Target, a DUF7793 domain-containing protein from Flavobacteriales: MFFVEMPLIEHNKFSIDLIDNNFISLVINEGETIEAEDIHEIYAGYKLLVGENDYVVAVYANPFSSMSKKAREIAANEYSSPKRRKVALISNNLSHVIILSFFMNVNRPKTPIKIFKNEADAHAWLRT

Starting nanobody binder, numbered sequentially along the chain: EVQLVESGGGLVQAGGSLRLSCVASGITFNSKFSAWYRQPPGNERDWVATIYKDKTAYADSVKGRFTVSRDNAKNTLYLQMNSLEPEDTATYYCWDTREYIWGQGTLVTVSS

This is the structural model for those sequences.
């Protein structure tokens, strides 16, 4: 279970915070599906926290969390940006592996995205 | 049903100031995120400022000169623009994340 106490940005489905300068954490709450309108709020949150700087994101995906087809389309197309250098998905869940595989093959986002079972490996990769 | 209406634009000399307003109907600005964007003539729409509760962020080009704020009682988003430069010339749009909607825009022209 991933969660952040008193995050900078709090929503009933997710929270967004800074791990370090231009290093964002996104925690998706257990059982929640990220919909199209949530994507708009997530990227508004990124803009609030990092402005126009290059940045990386650690996405902590709790059990039974998911992302709708429309949300994936918006994330890959409308919010494509070279400023988002890398995204690490942190999860031990097979469903998240399947979702990421589908996202990479169908929506073909420009940002490098990798899934990791543990935080340390994800953070090491995000800092490279 | 949901509508955002920008106003306060006009012609101003470089170094001058303007205050833009965006009045919402059909929603309330006590939502989580609101923003100002601008579209310079012949260019794409650029981010200007975002407000979330008591937190604000600004594009590098406007930091220290522009201030975003909200008045929940009037359901109005504001952009105070000081020390205006010719490169600030653009149509300014307000934006709300919950409905993912844009206003019609208000034109700001800054002459040298």
């Amino acid at each position: 279970m991933f969660f952040v106490e008193m995050p900078l940005i709090e929503h009933n489905k997710f929270s967004i915070d800074l791990i370090d300068n231009n290093f964002i954490s996104l925690v998706i709450n257990e059982g929640e599906t990220i919909e199209a309108e949530d994507i708009h709020e997530i990227y508004a949150g990124y803009k609030l926290l990092v402005g126009e700087n290059d940045y990386v994101v650690a996405v902590y995906a709790n059990p039974f969390s998911s992302m709708s087809k429309k949300a994936r389309e918006i994330a890959a197309n409308e919010y494509s940006s070279p400023k988002r250098r890398k995204v690490a998905l942190i999860s031990n869940n097979l469903s998240h592996v399947i979702i990421l595989s589908f996202f990479m093959n169908v929506n073909r986002p420009k940002t490098p995205i990798k899934i990791f079972k543990n935080e340390a490996d994800a953070h090491a990769w995000l800092r490279t | 049903e949901v509508q955002l209406v920008e106003s306060g634009g006009g012609l101003v000399q470089a170094g001058g100031s303007l205050r833009l307003s965006c009045v919402a109907s059909g929603i309330t600005f006590n939502s989580k995120f609101s923003a100002w964007y601008r579209q310079p003539p012949g260019n794409e729409r650029d981010w200007v400022a975002t407000i979330y509760k008591d937190k604000t962020a600004y594009a590098d080009s406007v930091k220290g000169r522009f201030t975003v704020s909200r008045d929940n009682a009037k359901n109005t988003l504001y952009l105070q623009m000081n020390s205006l430069e010719p490169e600030d010339t653009a149509t300014y749009y307000c934006w709300d994340t919950r409905e993912y909607i844009w206003g019609q825009g208000t034109l700001v022209t800054v002459s040298s």

All structures and changes in binding described here were computed, and none was checked by experiment.

## Mutant 1: T50A/Y52D

T50A/Y52D lowered predicted affinity sharply relative to the starting design, the initial baseline. Binder Thr50 and Tyr52 had both rested against target Leu48, and Tyr52 also contacted target Ile9 and hydrogen-bonded to the Glu10 backbone. The mutant could not be placed reliably, perhaps because the edits removed bulk and brought charge to a hydrophobic patch.

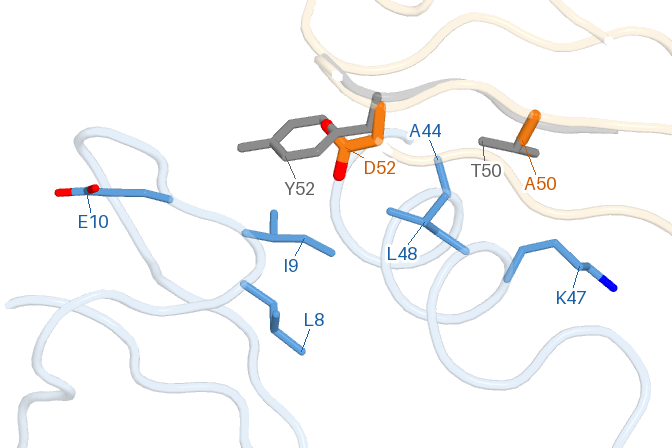
T50A/Y52D overlaid on the baseline pose near target Ile9, Glu10 and Leu48, with old side chains gray, new ones orange and target residues blue. Here and below, any dashes link polar atoms that lie close in one sampled model; the text follows the consensus of the predictions, so the two can differ.

## Mutant 2: A57N

A57N was predicted to be tolerated, ranking about level with the baseline, which was retained. In CDR2, Asn57 preserved the alanine's contact with target Leu48 and added a hydrogen bond to its backbone, without evident benefit.

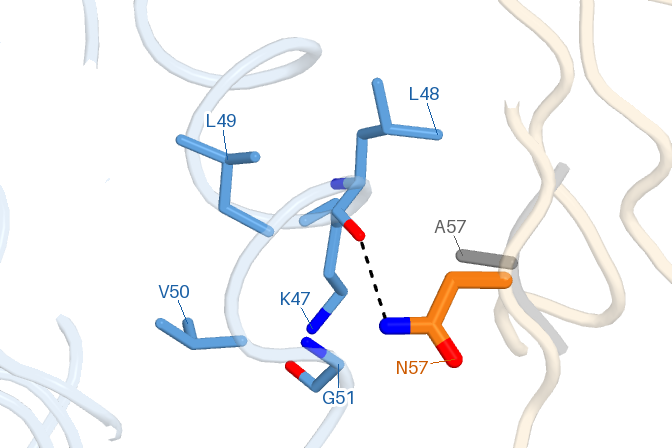
A57N beside target Lys47, Leu48 and Leu49.

## Mutant 3: F33D/Y100F

F33D/Y100F was computed to be highly unfavorable. Binder Phe33 had covered target Ile9, Ala44, Gly45 and Leu48, a nonpolar surface poorly suited to aspartate. Binder Tyr100 had contacted target His40 and Glu78, hydrogen-bonding to the latter, and phenylalanine lacks its hydroxyl. No dependable pose emerged, and the two effects could not be separated.

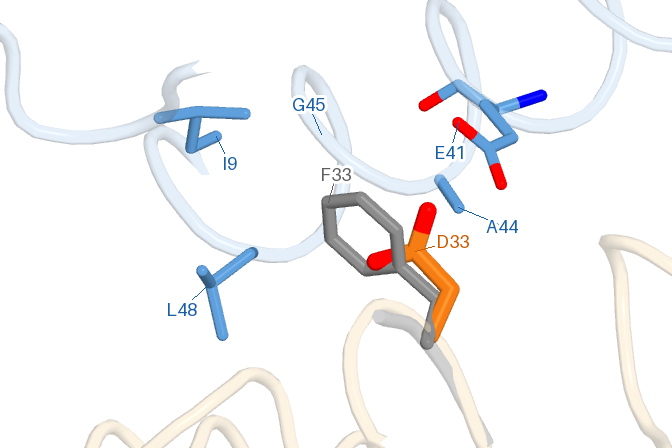
F33D overlaid on the baseline pose among target Ile9, Ala44, Gly45 and Leu48.

## Mutant 4: Y52R

With Y52R, predicted affinity fell steeply. The mutant's placement was uncertain, but this single edit suggested that a flexible, charged side chain could not replace the aromatic ring against target Ile9 and Leu48.

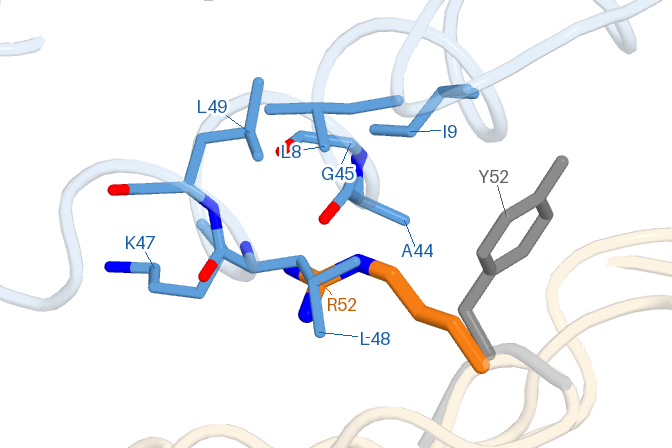
Y52R overlaid on the baseline pose near target Ile9 and Leu48.

## Mutant 5: A57N/T97V/E99N

A57N/T97V/E99N ranked far worse than the baseline and gave no trustworthy pose. In CDR3, Thr97 had lain against target Glu41, whereas Glu99 had no persistent target contact. A57N had been tolerated alone, which pointed to the other edits or the combination, but the contacts did not explain the loss.

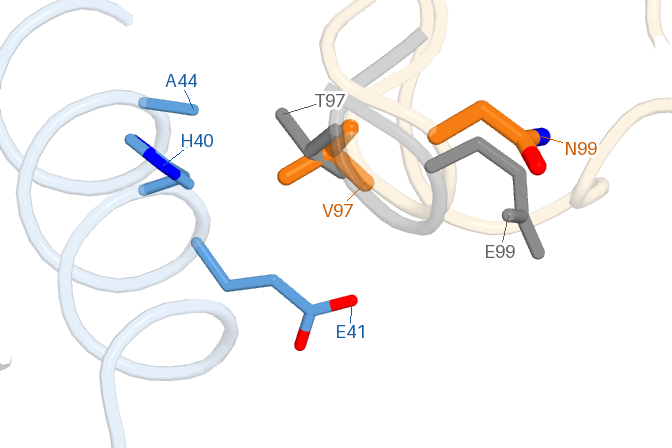
T97V and E99N overlaid on the baseline pose near target His40, Glu41 and Ala44.

## Mutant 6: A57G/R98K

Predicted affinity was essentially unchanged by A57G/R98K, and the baseline stood. Binder Gly57 only grazed target Leu48, and Lys98 gave up the arginine's marginal contacts with target Glu37 and Glu41. Elsewhere, binder Lys55 left target Leu48 while binder Lys32 reached target Glu41, possibly offsetting the losses.

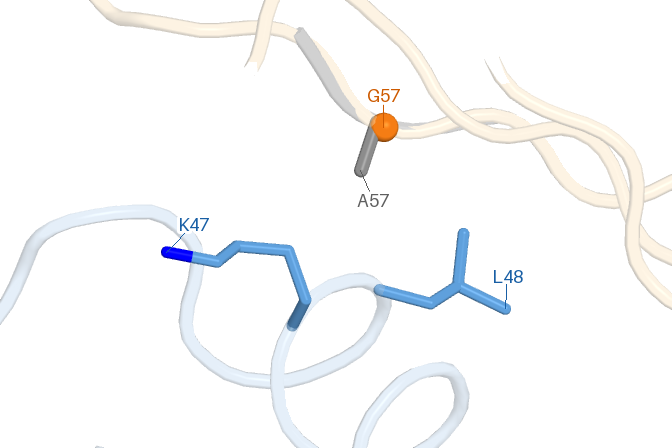
A57G beside target Lys47 and Leu48.

## Mutant 7: K55L/A57N

K55L/A57N raised predicted affinity and became the baseline. Binder Leu55 contacted target Leu48, as the lysine had, and Asn57 again hydrogen-bonded to the Leu48 backbone. Since A57N alone was neutral, the gain probably came from placing a fully nonpolar side chain at 55, alone or in concert with Asn57.

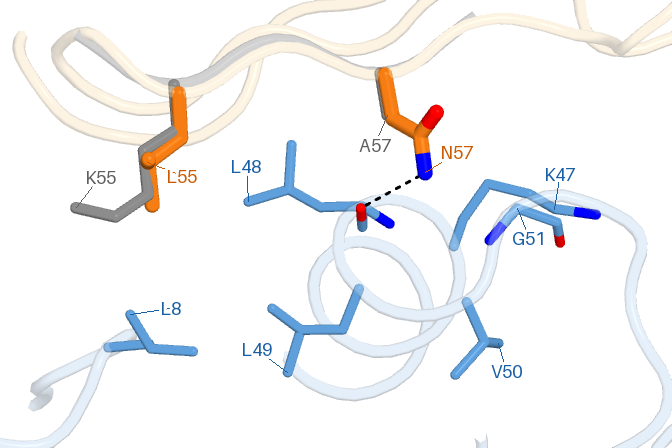
K55L and A57N near target Leu8, Lys47 and Leu48.

## Mutant 8: F29L/N30A/T97V

F29L/N30A/T97V was computed to be favorable and was carried forward. Neither CDR1 position, 29 or 30, engaged the target consistently before or after. Binder Val97 extended the threonine's contact with target Glu41 to His40 and Ala44, plausibly because a methyl suited this helix face better than a hydroxyl. Binder Arg98 settled against target Glu37 and Glu41 and formed a salt bridge with Asp38. Meanwhile, binder Lys32 lost a salt bridge to target Glu41, and binder Trp95 left target Ala44.

No single edit could be credited, although the result made T97V alone an unlikely explanation for mutant 5.

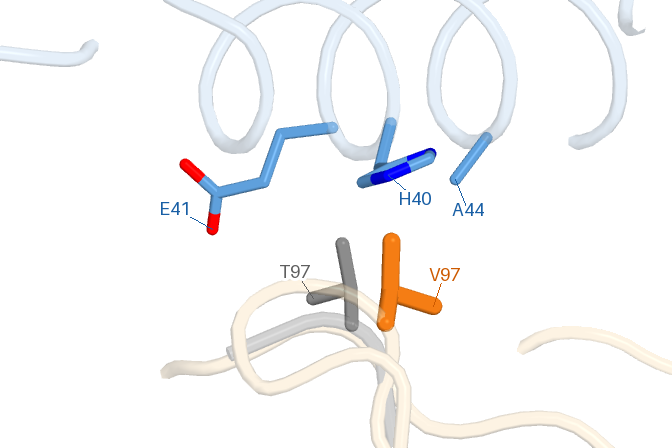
T97V beside target His40, Glu41 and Ala44.

## Mutant 9: L55I/A59L

L55I/A59L was predicted to be severely damaging. In the baseline, binder Leu55 reached target Leu8 as well as Leu48, and binder Ala59 just brushed target Glu52. Altered branching at 55 or extra bulk at 59 may have spoiled the fit, but the pose was too uncertain to tell.

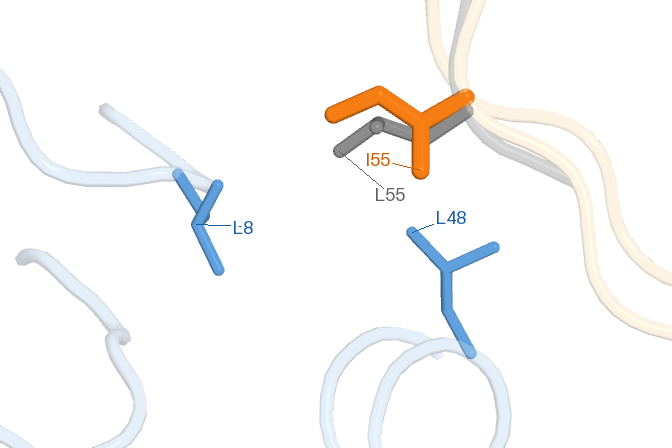
L55I near target Leu8 and Leu48.

## Mutant 10: F33E

Predicted affinity was lower with F33E. Of the phenylalanine's contacts with target Ile9, Glu41, Ala44, Gly45 and Leu48, binder Glu33 kept only Ala44. A new hydrogen bond to target His11 apparently did not compensate for the lost nonpolar contact and a negative charge close to target Glu41.

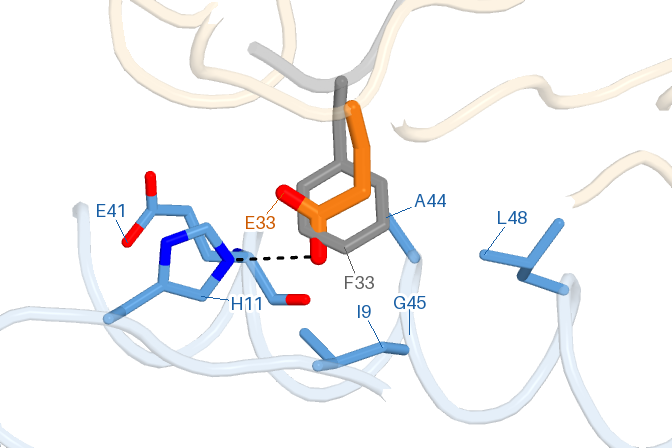
F33E among target Ile9, His11, Glu41, Ala44 and Leu48.

## Mutant 11: S34H

S34H was predicted to be advantageous and joined the baseline. Neither serine nor histidine at this CDR1 position made a lasting target contact, but binder Arg98 gained one with target His11. The effect was presumably indirect, perhaps through the positioning of CDR3.

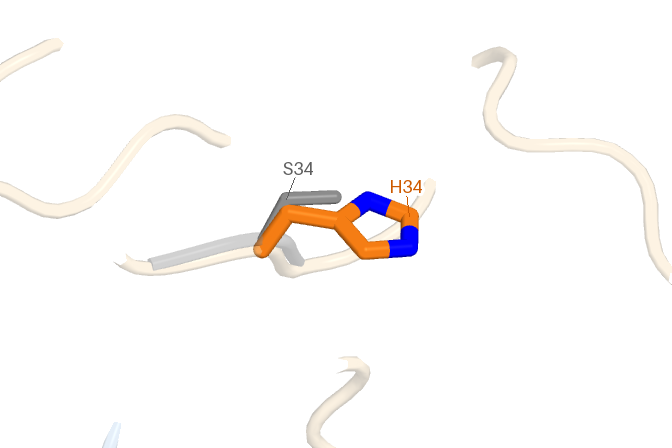
S34H, with no target residue near enough to be drawn.

## Mutant 12: F33R/T50Y/L55V

Predicted affinity dropped markedly for F33R/T50Y/L55V, and no reliable complex was obtained. All three original binder residues had contacted target Leu48. Charge at 33, crowding at 50 or shorter reach at 55 could each have disturbed that cluster.

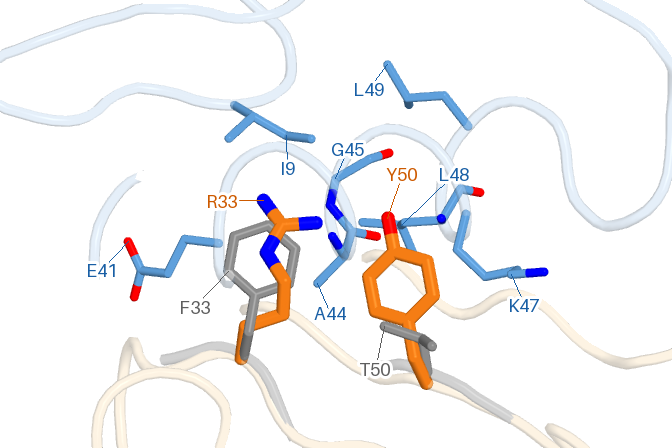
F33R and T50Y overlaid on the baseline pose near target Ile9, Ala44 and Leu48.

## Mutant 13: Y52G

Y52G ranked far below the baseline in predicted affinity. Binder Gly52 scarcely reached target Leu48 and lost both the Ile9 contact and the hydrogen bond to the Glu10 backbone. Binder Arg98 also left target His11, although binder Asn57 gained a hydrogen bond to the target Lys47 backbone. Together with Y52R, this suggested that the tyrosine itself mattered, since removing it was costly even without added charge.

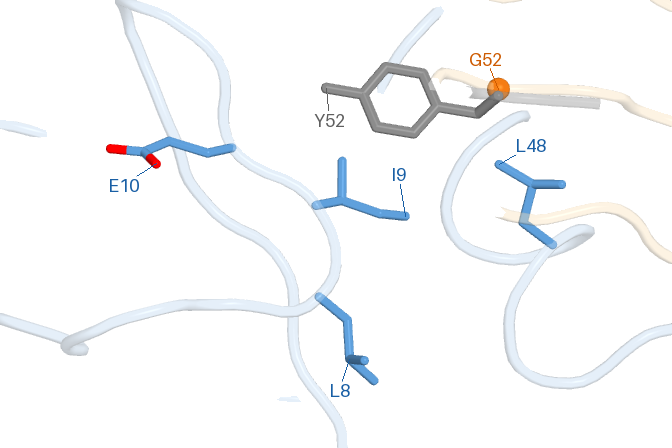
Y52G near target Ile9, Glu10 and Leu48.

## Mutant 14: F33L/Y52F/N57G

F33L/Y52F/N57G was computed to be unfavorable. Binder Leu33 retained only target Glu41, Phe52 retained only target Ile9, and Gly57 made slight contact with target Leu48. The backbone hydrogen bonds to target Glu10 and Leu48 both disappeared. Hydrophobic character at 33 and 52 thus seemed insufficient in this combination, which largely uncovered Leu48.

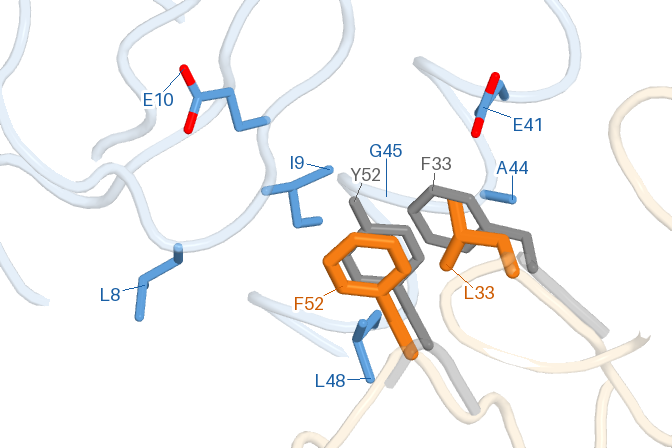
F33L and Y52F near target Ile9, Glu10, Glu41 and Leu48.

## Mutant 15: N57Y

N57Y caused a large fall in predicted affinity and left the pose unresolved. Binder Asn57 had fitted against target Leu48 and hydrogen-bonded to its backbone. Because alanine and glycine had been accommodated earlier without that bond, the tyrosine's bulk was the likelier cause.

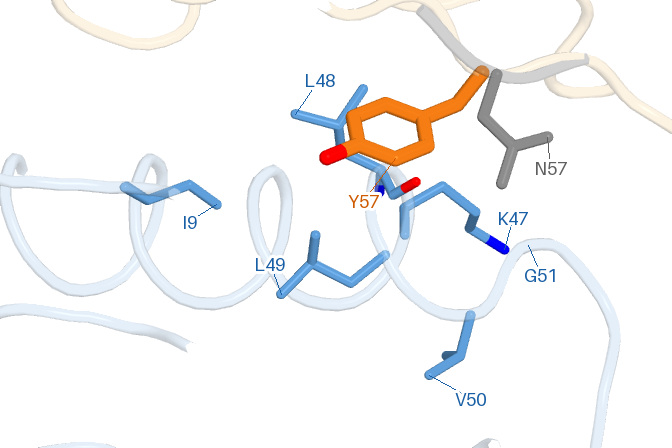
N57Y overlaid on the baseline pose near target Lys47, Leu48 and Gly51.

## Mutant 16: F33W/R98Y/Y100M

Predicted affinity was much lower for F33W/R98Y/Y100M. Binder Trp33 kept most of the phenylalanine's contacts. Arg98, however, had formed salt bridges with target Asp38 and Glu41, hydrogen-bonded to His11 and contacted Glu37, whereas Tyr98 held only Glu41, through contact and a hydrogen bond. Binder Met100 kept target His40 but lost Glu78, and Val97 left target Ala44. The weakened CDR3 polar network was a plausible cause, though no edit was isolated.

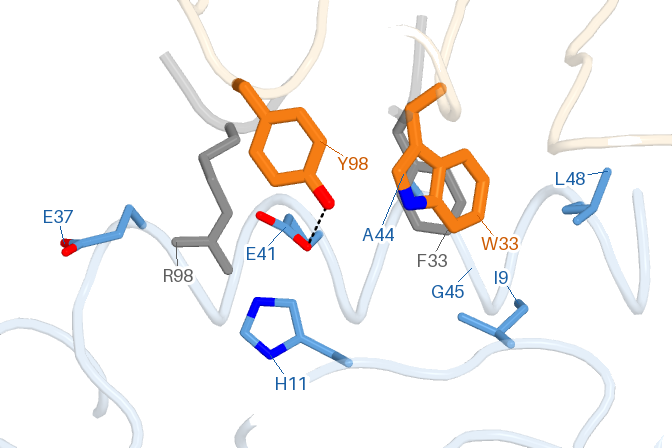
F33W and R98Y near target Ile9, His11, Glu37, Glu41 and Leu48.

## Mutant 17: F33L/N57D/R98K

F33L/N57D/R98K ranked much worse and could not be positioned with confidence. Leucine had covered less surface at 33 in mutant 14, and Asp57 lacked the amide that could donate a hydrogen bond to the target Leu48 backbone. R98K had been tolerated in mutant 6, but that preceded the arginine's salt bridges. Any of the three may have contributed.

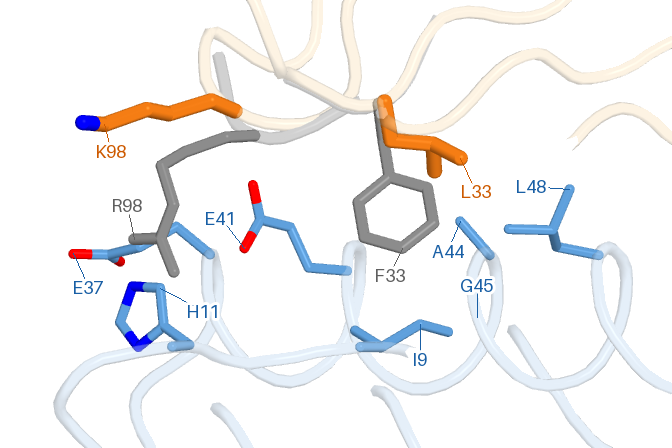
F33L and R98K overlaid on the baseline pose near target His11, Glu37, Glu41 and Leu48.

## Mutant 18: Y52K/L55M/W95M

Y52K/L55M/W95M was predicted to be strongly damaging, with no well-defined pose. Binder Leu55 had contacted target Leu8 and Leu48, while Trp95 only skimmed target Tyr79. Lysine in place of binder Tyr52 was the leading suspect, given the single edits at that position.

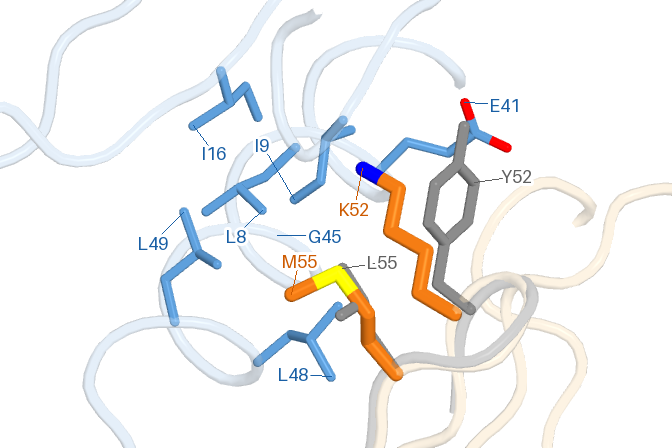
Y52K and L55M overlaid on the baseline pose near target Leu8, Ile9 and Leu48.

## Mutant 19: T50G/N57A/A59P

With T50G/N57A/A59P, predicted affinity fell substantially. Binder Gly50 nearly lost target Leu48, and Ala57 kept that contact without the hydrogen bond. Binder Pro59 pressed against target Glu52, while neighboring binder Asp60 lost its backbone hydrogen bond to that residue, and Arg98 left target His11. Alanine at 57 had served earlier, so a gap at 50 or a proline-constrained backbone seemed more likely responsible.

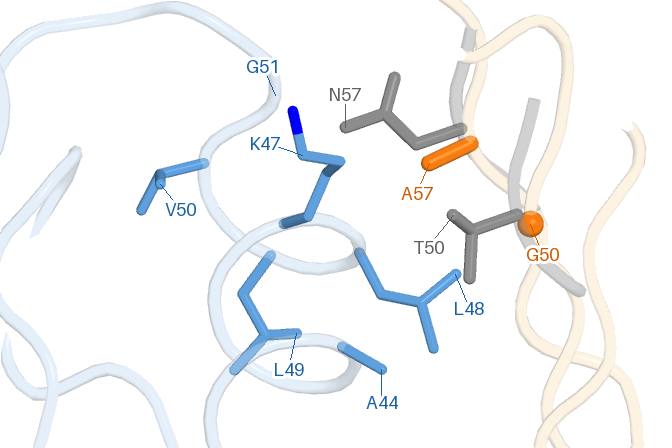
T50G and N57A near target Ala44, Lys47 and Leu48.

## Final design and target preferences

The best design was mutant 11, carrying F29L/N30A/S34H/K55L/A57N/T97V. Its predicted affinity was far higher than that of the starting design, and its interface was modelled with confidence.

Final sequence: EVQLVESGGGLVQAGGSLRLSCVASGITLASKFHAWYRQPPGNERDWVATIYKDLTNYADSVKGRFTVSRDNAKNTLYLQMNSLEPEDTATYYCWDVREYIWGQGTLVTVSS

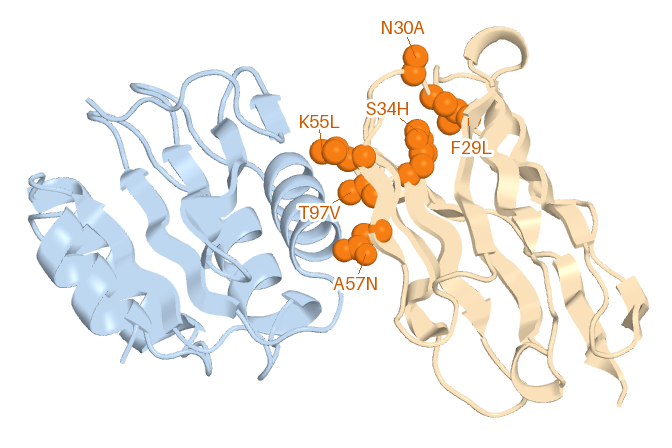
The final complex, with the target pale blue, the binder pale orange and side chains that differ from the start as orange spheres.

The predictions favored a close-fitting, uncharged cover over target Leu8, Ile9, Ala44, Gly45 and Leu48. On the binder, this meant phenylalanine at 33, threonine at 50, leucine at 55, a compact residue such as asparagine at 57, and tyrosine at 52, which also hydrogen-bonded to the target Glu10 backbone. Framework Trp47 and Asp60 met the adjoining edge around target Glu52 but were never varied.

In CDR3, the favored design had nonpolar Val97 against target His40, Glu41 and Ala44, positively charged Arg98 toward Asp38 and Glu41, and Tyr100 hydrogen-bonded to Glu78, although none was tested alone. Binder His34 appeared to help indirectly. The predictions argued against charge at binder positions 33 and 52, removal of the ring at 52, a bulky side chain at 57, and combinations that uncovered target Leu48 or stripped the CDR3 polar contacts.